# Side-chain preferences of a minibinder for a Saccharopolyspora WXG100 protein

A lone tryptophan, set in a loop between helices, was the most distinctive residue of the site examined here. The target was a WXG100 family type VII secretion target from Saccharopolyspora, and the binder was a helical minibinder of 81 residues. All structures and effects described below were predicted computationally, and none was verified by measurement.

Target sequence: MADDFYLDPDGMRAANQRIKTAHSEMEAAFDELSAELAELYGCWGNDDVGKAFEENYKEPEKNIKEGSKGILDGVDELTGSLDEAVDEFVEVDEQNRRNVENTGYES

Starting binder sequence: LKHEVEKVQRSIKKLQEELKDSDEPKDKAIRMMLKIASKMINFVGILVEKEKDMPQDLPTLTSMANFVANVVAVLAELANN

A model of the two together, with the target as the first chain:
């Protein structure tokens, strides 16, 4: 394993916020793409050229939709995991501080 | 991967330029299909730009860009026929 993932909690939370913001922007962009593709659906017509495009369009469309969903879901899982890791680190750090204070508590 | 996305965007623009003034029904259909390809690759470009803020899913992003590149290659062949 590399070093433990000990980082400044403020730095990790700031990075997590940037990821959450990027996720929201990508989700909005994906919704916009979906709407634009729906507006253009079938624009190629039903002649030989249009049928040829449709045959070649299905896989790219599926790949974009499924790949995008995978990325968005993965980012959502990531941000949740990072928040949990930071929370655990902060809790351990607070427990260490309380332990030091308790040791010096006797008066 | 940013270079790959830009390469596809340039290919789309080049083909759009070649077809921009044609009144042929085939070329009109190809121009609309190029709009679809353009929107797809621009979306992939947005995801690539956001990579600074999150872990890379390079295989998925690369696959997306390659699929759009294949669509553009098909459209170029249709335009030449």
């Amino acid at each position: 394993m590399a070093d433990d993932f000990y980082l400044d909690p403020d730095g990790m939370r700031a990075a997590n916020q940037r990821i959450k913001t990027a996720h929201s922007e990508m989700e909005a962009a994906f919704d916009e793409l979906s709407a634009e593709l729906a507006e253009l659906y079938g624009c190629w017509g039903n002649d030989d050229v249009g049928k040829a495009f449709e045959e070649n369009y299905k896989e790219p469309e599926k790949n974009i939709k499924e790949g995008s969903k995978g990325i968005l879901d993965g980012v959502d899982e990531l941000t949740g995991s990072l928040d949990e890791a930071v929370d655990e680190f902060v809790e351990v750090d607070e427990q260490n501080r309380r332990n030091v204070e308790n040791t010096g508590y006797e008066s | 991967l940013k270079h790959e996305v830009e390469k596809v965007q340039r290919s789309i623009k080049k083909l759009q330029e070649e077809l921009k003034d044609s009144d042929e029904p085939k070329d009109k259909a190809i121009r609309m299909m190029l709009k679809i390809a353009s929107k797809m690759i621009n979306f992939v470009g947005i995801l690539v730009e956001k990579e600074k803020d999150m872990p890379q899913d390079l295989p998925t992003l690369t696959s997306m860009a390659n699929f759009v590149a294949n669509v553009v290659a098909v459209l170029a062949e249709l335009a030449n026929n």

Each trial applied one or two mutations to the best binder so far, termed the baseline, and was judged against it. Mutations always refer to binder positions.

## The binder's second and third helices and their connecting loop

In trial 1, for Leu61Gly with Val74Ile, the predicted outcome was a loss of affinity. Neither the starting binder nor this variant could be placed reliably on the target, so contacts offered no explanation. Both positions lay in the third helix, which glycine may have destabilized, although the trial did not separate the two mutations.

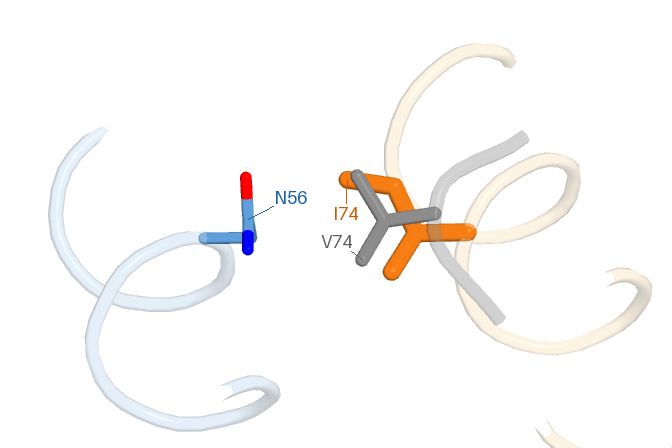
Val74Ile is shown beside target Asn56, with the old side chain in gray, the new one in orange and the target residue in blue. Dashes in these pictures mark polar contacts in a single prediction; the text follows the consensus of the predictions, so the two can differ.

In trial 2, the sequence containing Leu78Lys was predicted to bind about as tightly as the baseline. The mutation put a positive charge in place of a hydrophobic side chain near the end of the third helix. The binding geometry remained uncertain, so the result said little about how lysine would fare in a formed interface.

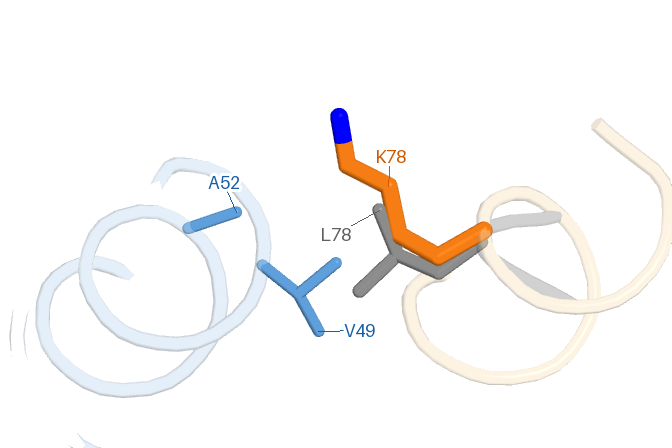
Leu78Lys is shown with target Val49 and Ala52.

Trial 3 introduced Met40Gln, which lowered the computed affinity relative to the baseline. Glutamine is similar to methionine in length but ends in a polar amide, so the second helix may have lost useful hydrophobic surface. Neither sequence gave a dependable complex in which to check this.

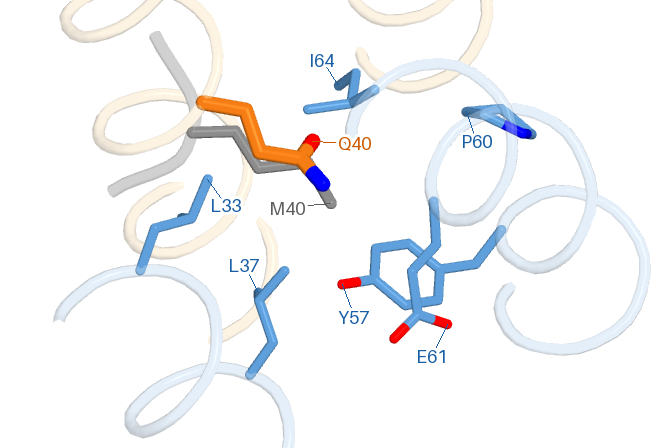
Met40Gln is shown among target Leu33, Leu37, Tyr57, Pro60, Glu61 and Ile64.

In trial 4, the predicted effect of Asp53Trp on binding was roughly neutral. No contacts could be assigned to the original aspartate, in the loop after the second helix, and the tryptophan only grazed target Ile71. The large ring presumably buried too little surface to matter.

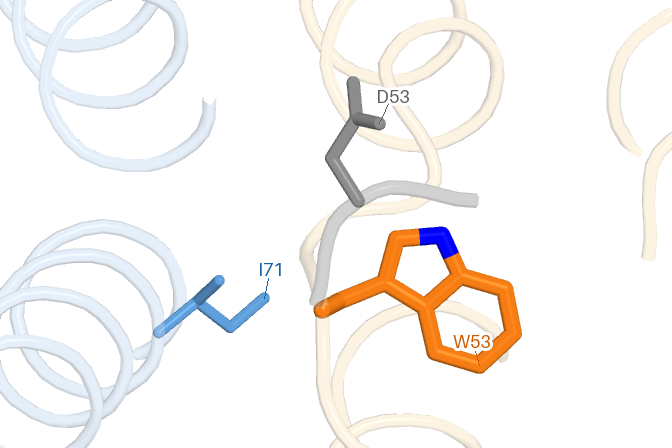
Asp53Trp is shown with target Ile71, with the old binder superimposed on the new pose.

In trial 5, for Lys50Thr with Asp57Ala, the modelled outcome was a loss of affinity. The mutations removed a positive charge from the second helix and a negative charge from the following loop. Placement on the target was unresolved before and after, and the loss could not be assigned to either change. The starting sequence remained the baseline.

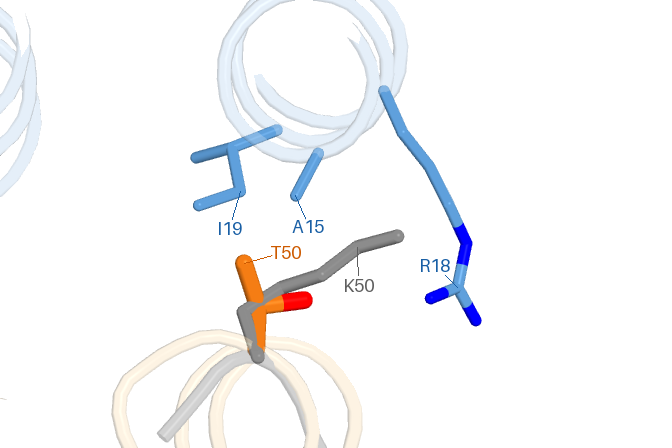
Lys50Thr is shown with target Ala15, Arg18 and Ile19, with the old binder superimposed on the new pose.

## The surfaces around target Met26 and Trp44

In trial 6, the sequence containing Glu51Leu was predicted to bind the target more tightly. Whereas the glutamate form had no well-defined binding geometry, the leucine, near the end of the second helix, rested against target Met26. A carboxylate is costly to bury beside methionine, and a nonpolar replacement probably allowed this end of the helix to settle. Glu51Leu was carried forward into the baseline.

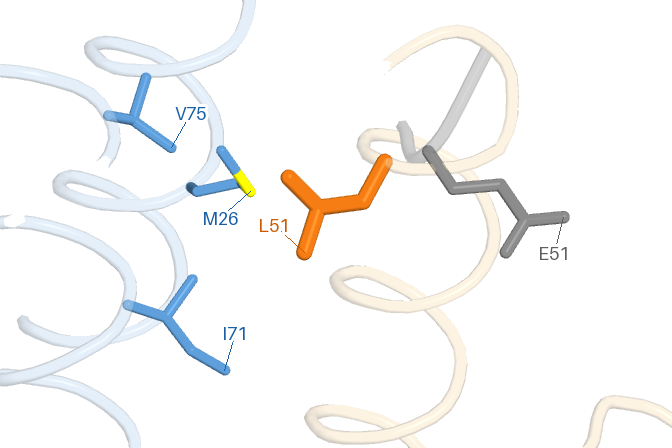
Glu51Leu is shown with target Met26, Ile71 and Val75.

Trial 7 introduced Met33Val, which sharply lowered the predicted affinity. In the baseline, Met33 of the second helix lay against target Trp44, Val49 and Phe53, but with valine the binder could no longer be positioned reliably. Methionine is long and flexible enough to fit between aromatic rings, and the short, branched valine probably could not reach them.

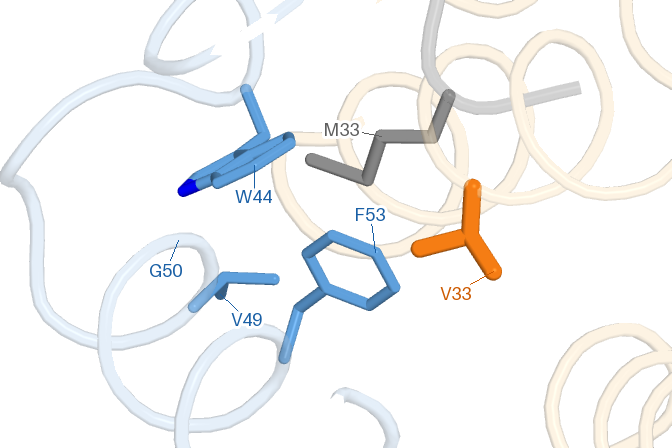
Met33Val is shown with target Trp44, Val49, Gly50 and Phe53.

In trial 8, the computed effect of Met32Leu on binding was essentially neutral. Both side chains contacted target Cys43, in the loop that carries the tryptophan. Leucine apparently supplied an equivalent surface at this second-helix position, and the baseline kept methionine.

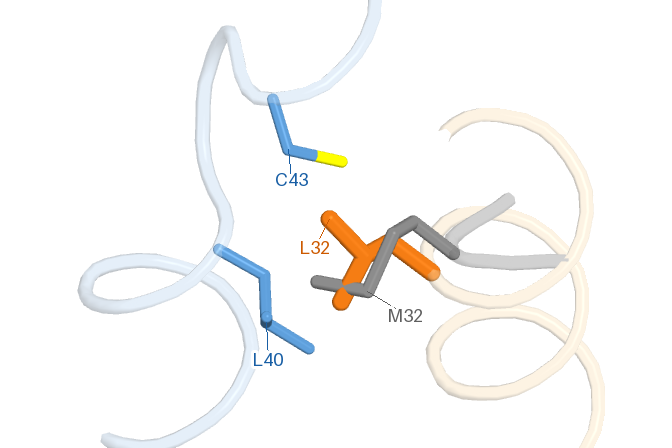
Met32Leu is shown with target Leu40 and Cys43.

In trial 9, for Leu61Gly alone, the predicted outcome was a large loss of affinity. Binder Leu61 had packed against target Ile71, and the glycine variant gave no trustworthy complex. Glycine both removes the aliphatic side chain and makes a helix more flexible, and either effect could have contributed. The result suggested, without establishing it, that the same mutation had contributed to the loss in trial 1.

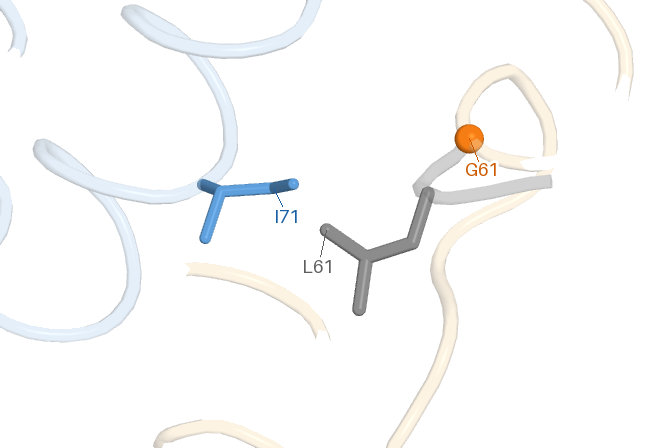
Leu61Gly is shown with target Ile71.

In trial 10, the sequence containing Leu47Glu was predicted to bind far more loosely. Binder Leu47, one helical turn from Leu51, had shared its contact with target Met26, and with glutamate the binding geometry became uncertain. This mirrored trial 6: at both positions leucine ranked above glutamate, consistent with a hydrophobic patch that tolerated buried charge poorly.

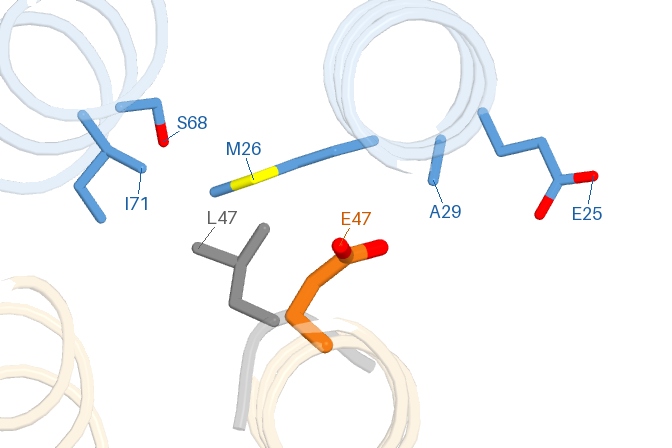
Leu47Glu is shown with target Glu25, Met26, Ala29, Ser68 and Ile71.

## The target's aromatic cluster and Ile71

Trial 11 introduced Leu75Ile, which greatly raised the predicted affinity. Both isomers contacted target Phe53 from the third helix. Elsewhere, binder Leu78 gained a contact with the same ring, while binder Lys26 lost contact with target Val49 and binder Met40 with target Ile64. Isoleucine branches closer to the backbone and may have seated the helix better against the ring, although these modest shifts did not fully explain the size of the gain. Leu75Ile joined Glu51Leu in the baseline.

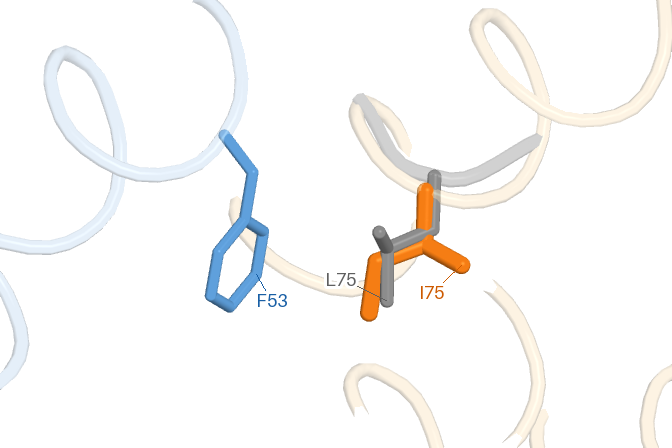
Leu75Ile is shown with target Phe53.

In trial 12, the modelled effect of Ala29Met with Ser63His on binding was a large reduction. In the second helix, Met29 packed against target Trp44, which alanine had only brushed. In the third, the hydrogen bond from Ser63 to target Asn63 gave way to a marginal histidine contact. Binder Leu51 also reached target Ile71, and binder Ile36 parted from target Cys43. The lost hydrogen bond or crowding by either larger residue could have been responsible, but the mutations were not tested separately.

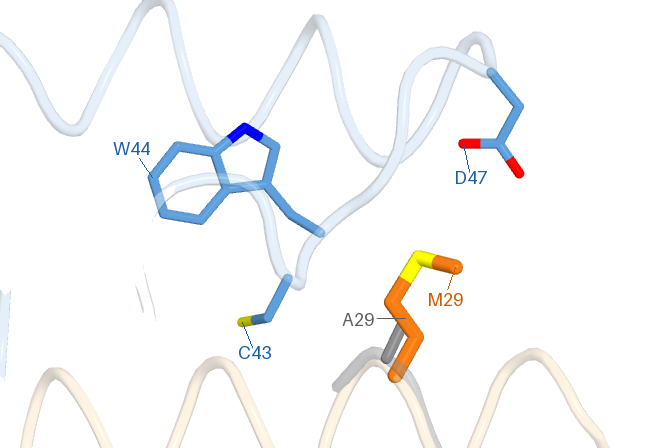
Ala29Met is shown with target Cys43, Trp44 and Asp47.

In trial 13, for Leu61Phe, the predicted outcome was a large loss of affinity. Phenylalanine kept the contact that leucine had made with target Ile71, and binder Ile36 again lost target Cys43, so the contacts gave no clear cause. Taken with the glycine variant, the result suggested that position 61 needed a medium-sized aliphatic group, for which a rigid ring was a poor substitute.

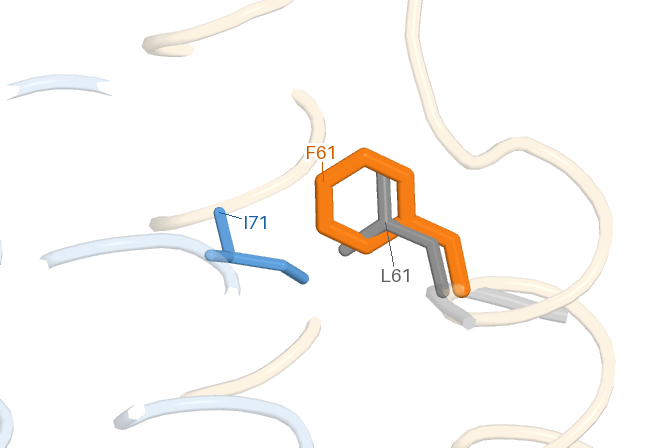
Leu61Phe is shown with target Ile71.

In trial 14, the sequence containing Leu78Met was predicted to bind more loosely. Leucine had contacted target Val49 and Phe53, and methionine extended this to target Ala52. Binder Met64 gained a backbone hydrogen bond to target Asn63, while binder Ile36 lost target Cys43. The broader contacts did not account for the decline, although ordering a more flexible side chain may have carried a cost. Lysine, also flexible, had been neutral here in trial 2, but that baseline had no settled interface to disturb.

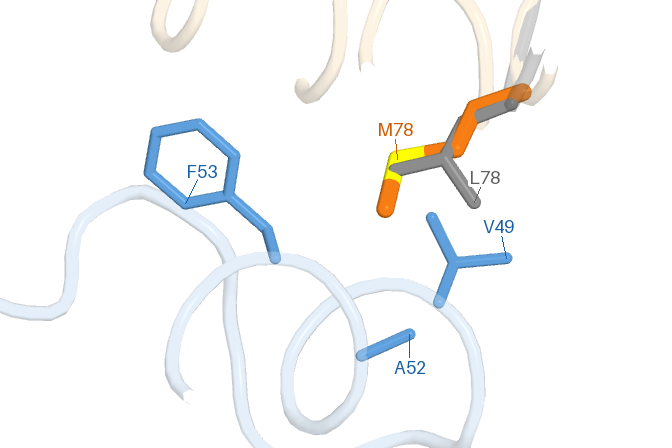
Leu78Met is shown with target Val49, Ala52 and Phe53.

## The centre of the helical face and its margins

Trial 15 introduced Phe43Tyr with Phe67Ser, which together raised the computed affinity. In the second helix, Tyr43 retained the packing of phenylalanine against target Ala29, Phe30, Leu33, Ile64 and Ser68, and added a hydrogen bond to that serine. In the third, Phe67 had lain across target Glu59, Pro60 and Asn63, whereas Ser67 kept the proline contact and hydrogen-bonded to the asparagine. Binder Ser63 also gained a backbone hydrogen bond to target Asn63.

Both new hydroxyl groups thus found polar partners, a plausible source of the gain, although neither mutation could be credited alone. The contact between binder Ile36 and target Cys43 disappeared here too, which made it an unconvincing explanation for the preceding losses. Both mutations were carried forward.

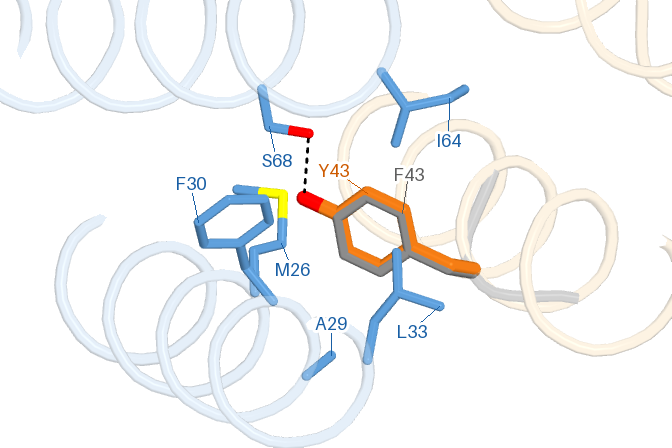
Phe43Tyr is shown among target Met26, Ala29, Phe30, Leu33, Ile64 and Ser68.

In trial 16, the predicted effect of Val44Glu on binding was about neutral. This second-helix valine had made only a glancing contact with target Ile64, and glutamate found no consistent partner, while binder Met40 lost its contact with target Pro60. Unlike the charge introduced at position 47, this one could probably remain in solvent. The baseline was unchanged.

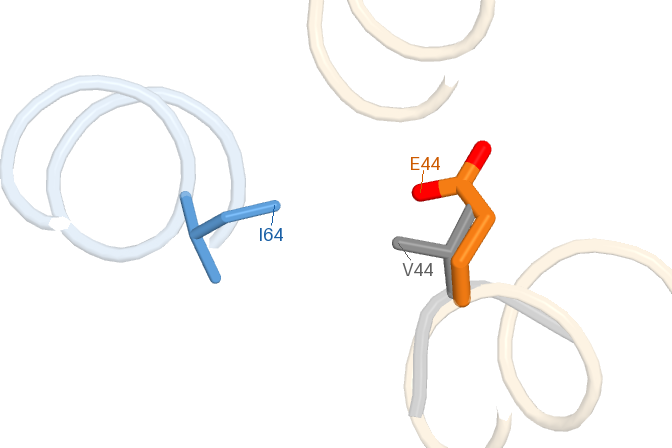
Val44Glu is shown with target Ile64.

In trial 17, for Met32Gln, the predicted outcome was no appreciable change in affinity. Glutamine lay against target Cys43, as methionine and leucine had done. Tolerance of both polar and nonpolar side chains suggested a partly exposed position on the rim of the interface, and the mutation was not retained.

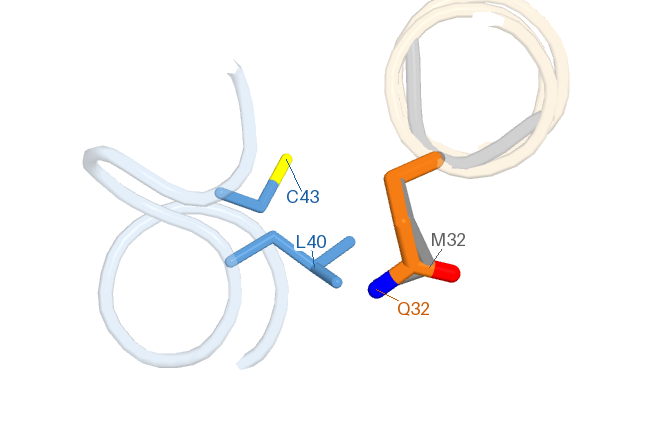
Met32Gln is shown with target Leu40 and Cys43.

## The interface as a whole

The best design overall was that of trial 15, which carried Phe43Tyr, Glu51Leu, Phe67Ser and Leu75Ile. It was predicted to bind far better than the starting sequence, and its interface was modelled with confidence.

Final binder sequence: LKHEVEKVQRSIKKLQEELKDSDEPKDKAIRMMLKIASKMINYVGILVEKLKDMPQDLPTLTSMANSVANVVAVIAELANN

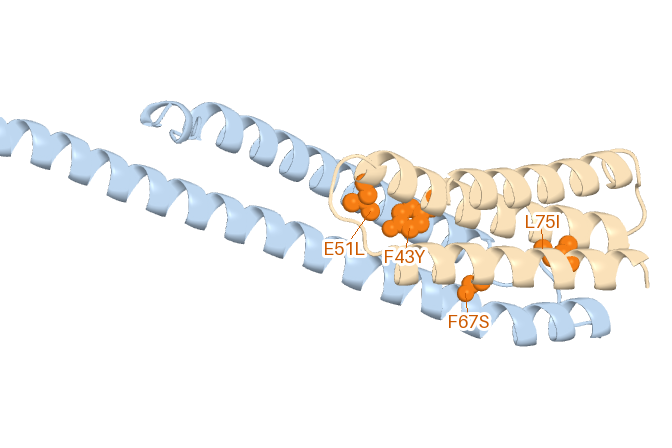
The whole final complex is shown with the target in pale blue, the binder in pale orange and the side chains that differ from the start as orange spheres.

The predictions favored a closely fitted hydrophobic face formed by the binder's second and third helices. At one end, the target's aromatic cluster suited a long, flexible Met33 against Trp44 and Phe53, with binder Ile75 and Leu78 also meeting the latter ring. At the other, leucines were preferred at binder positions 47 and 51, facing target Met26, and at 61, facing target Ile71. Between these patches, the favored combination was binder Tyr43, hydrogen-bonded to target Ser68, with small serines at 63 and 67 bonded to target Asn63.

Binder Ile36 and Met40 added nonpolar packing around target Tyr57. Salt bridges joined binder Lys39 to target Glu36 and binder Lys50 to target Glu25, although their contributions were never isolated. Binder positions 32 and 44 tolerated the polar replacements tried.

The predictions disfavored glutamate facing target Met26, a shortened side chain at binder position 33, glutamine at 40, glycine or phenylalanine at 61, methionine at 78, and the joint enlargement of 29 and 63. Overall, they favored matching the shape and polarity of each target patch over adding bulk or contacts.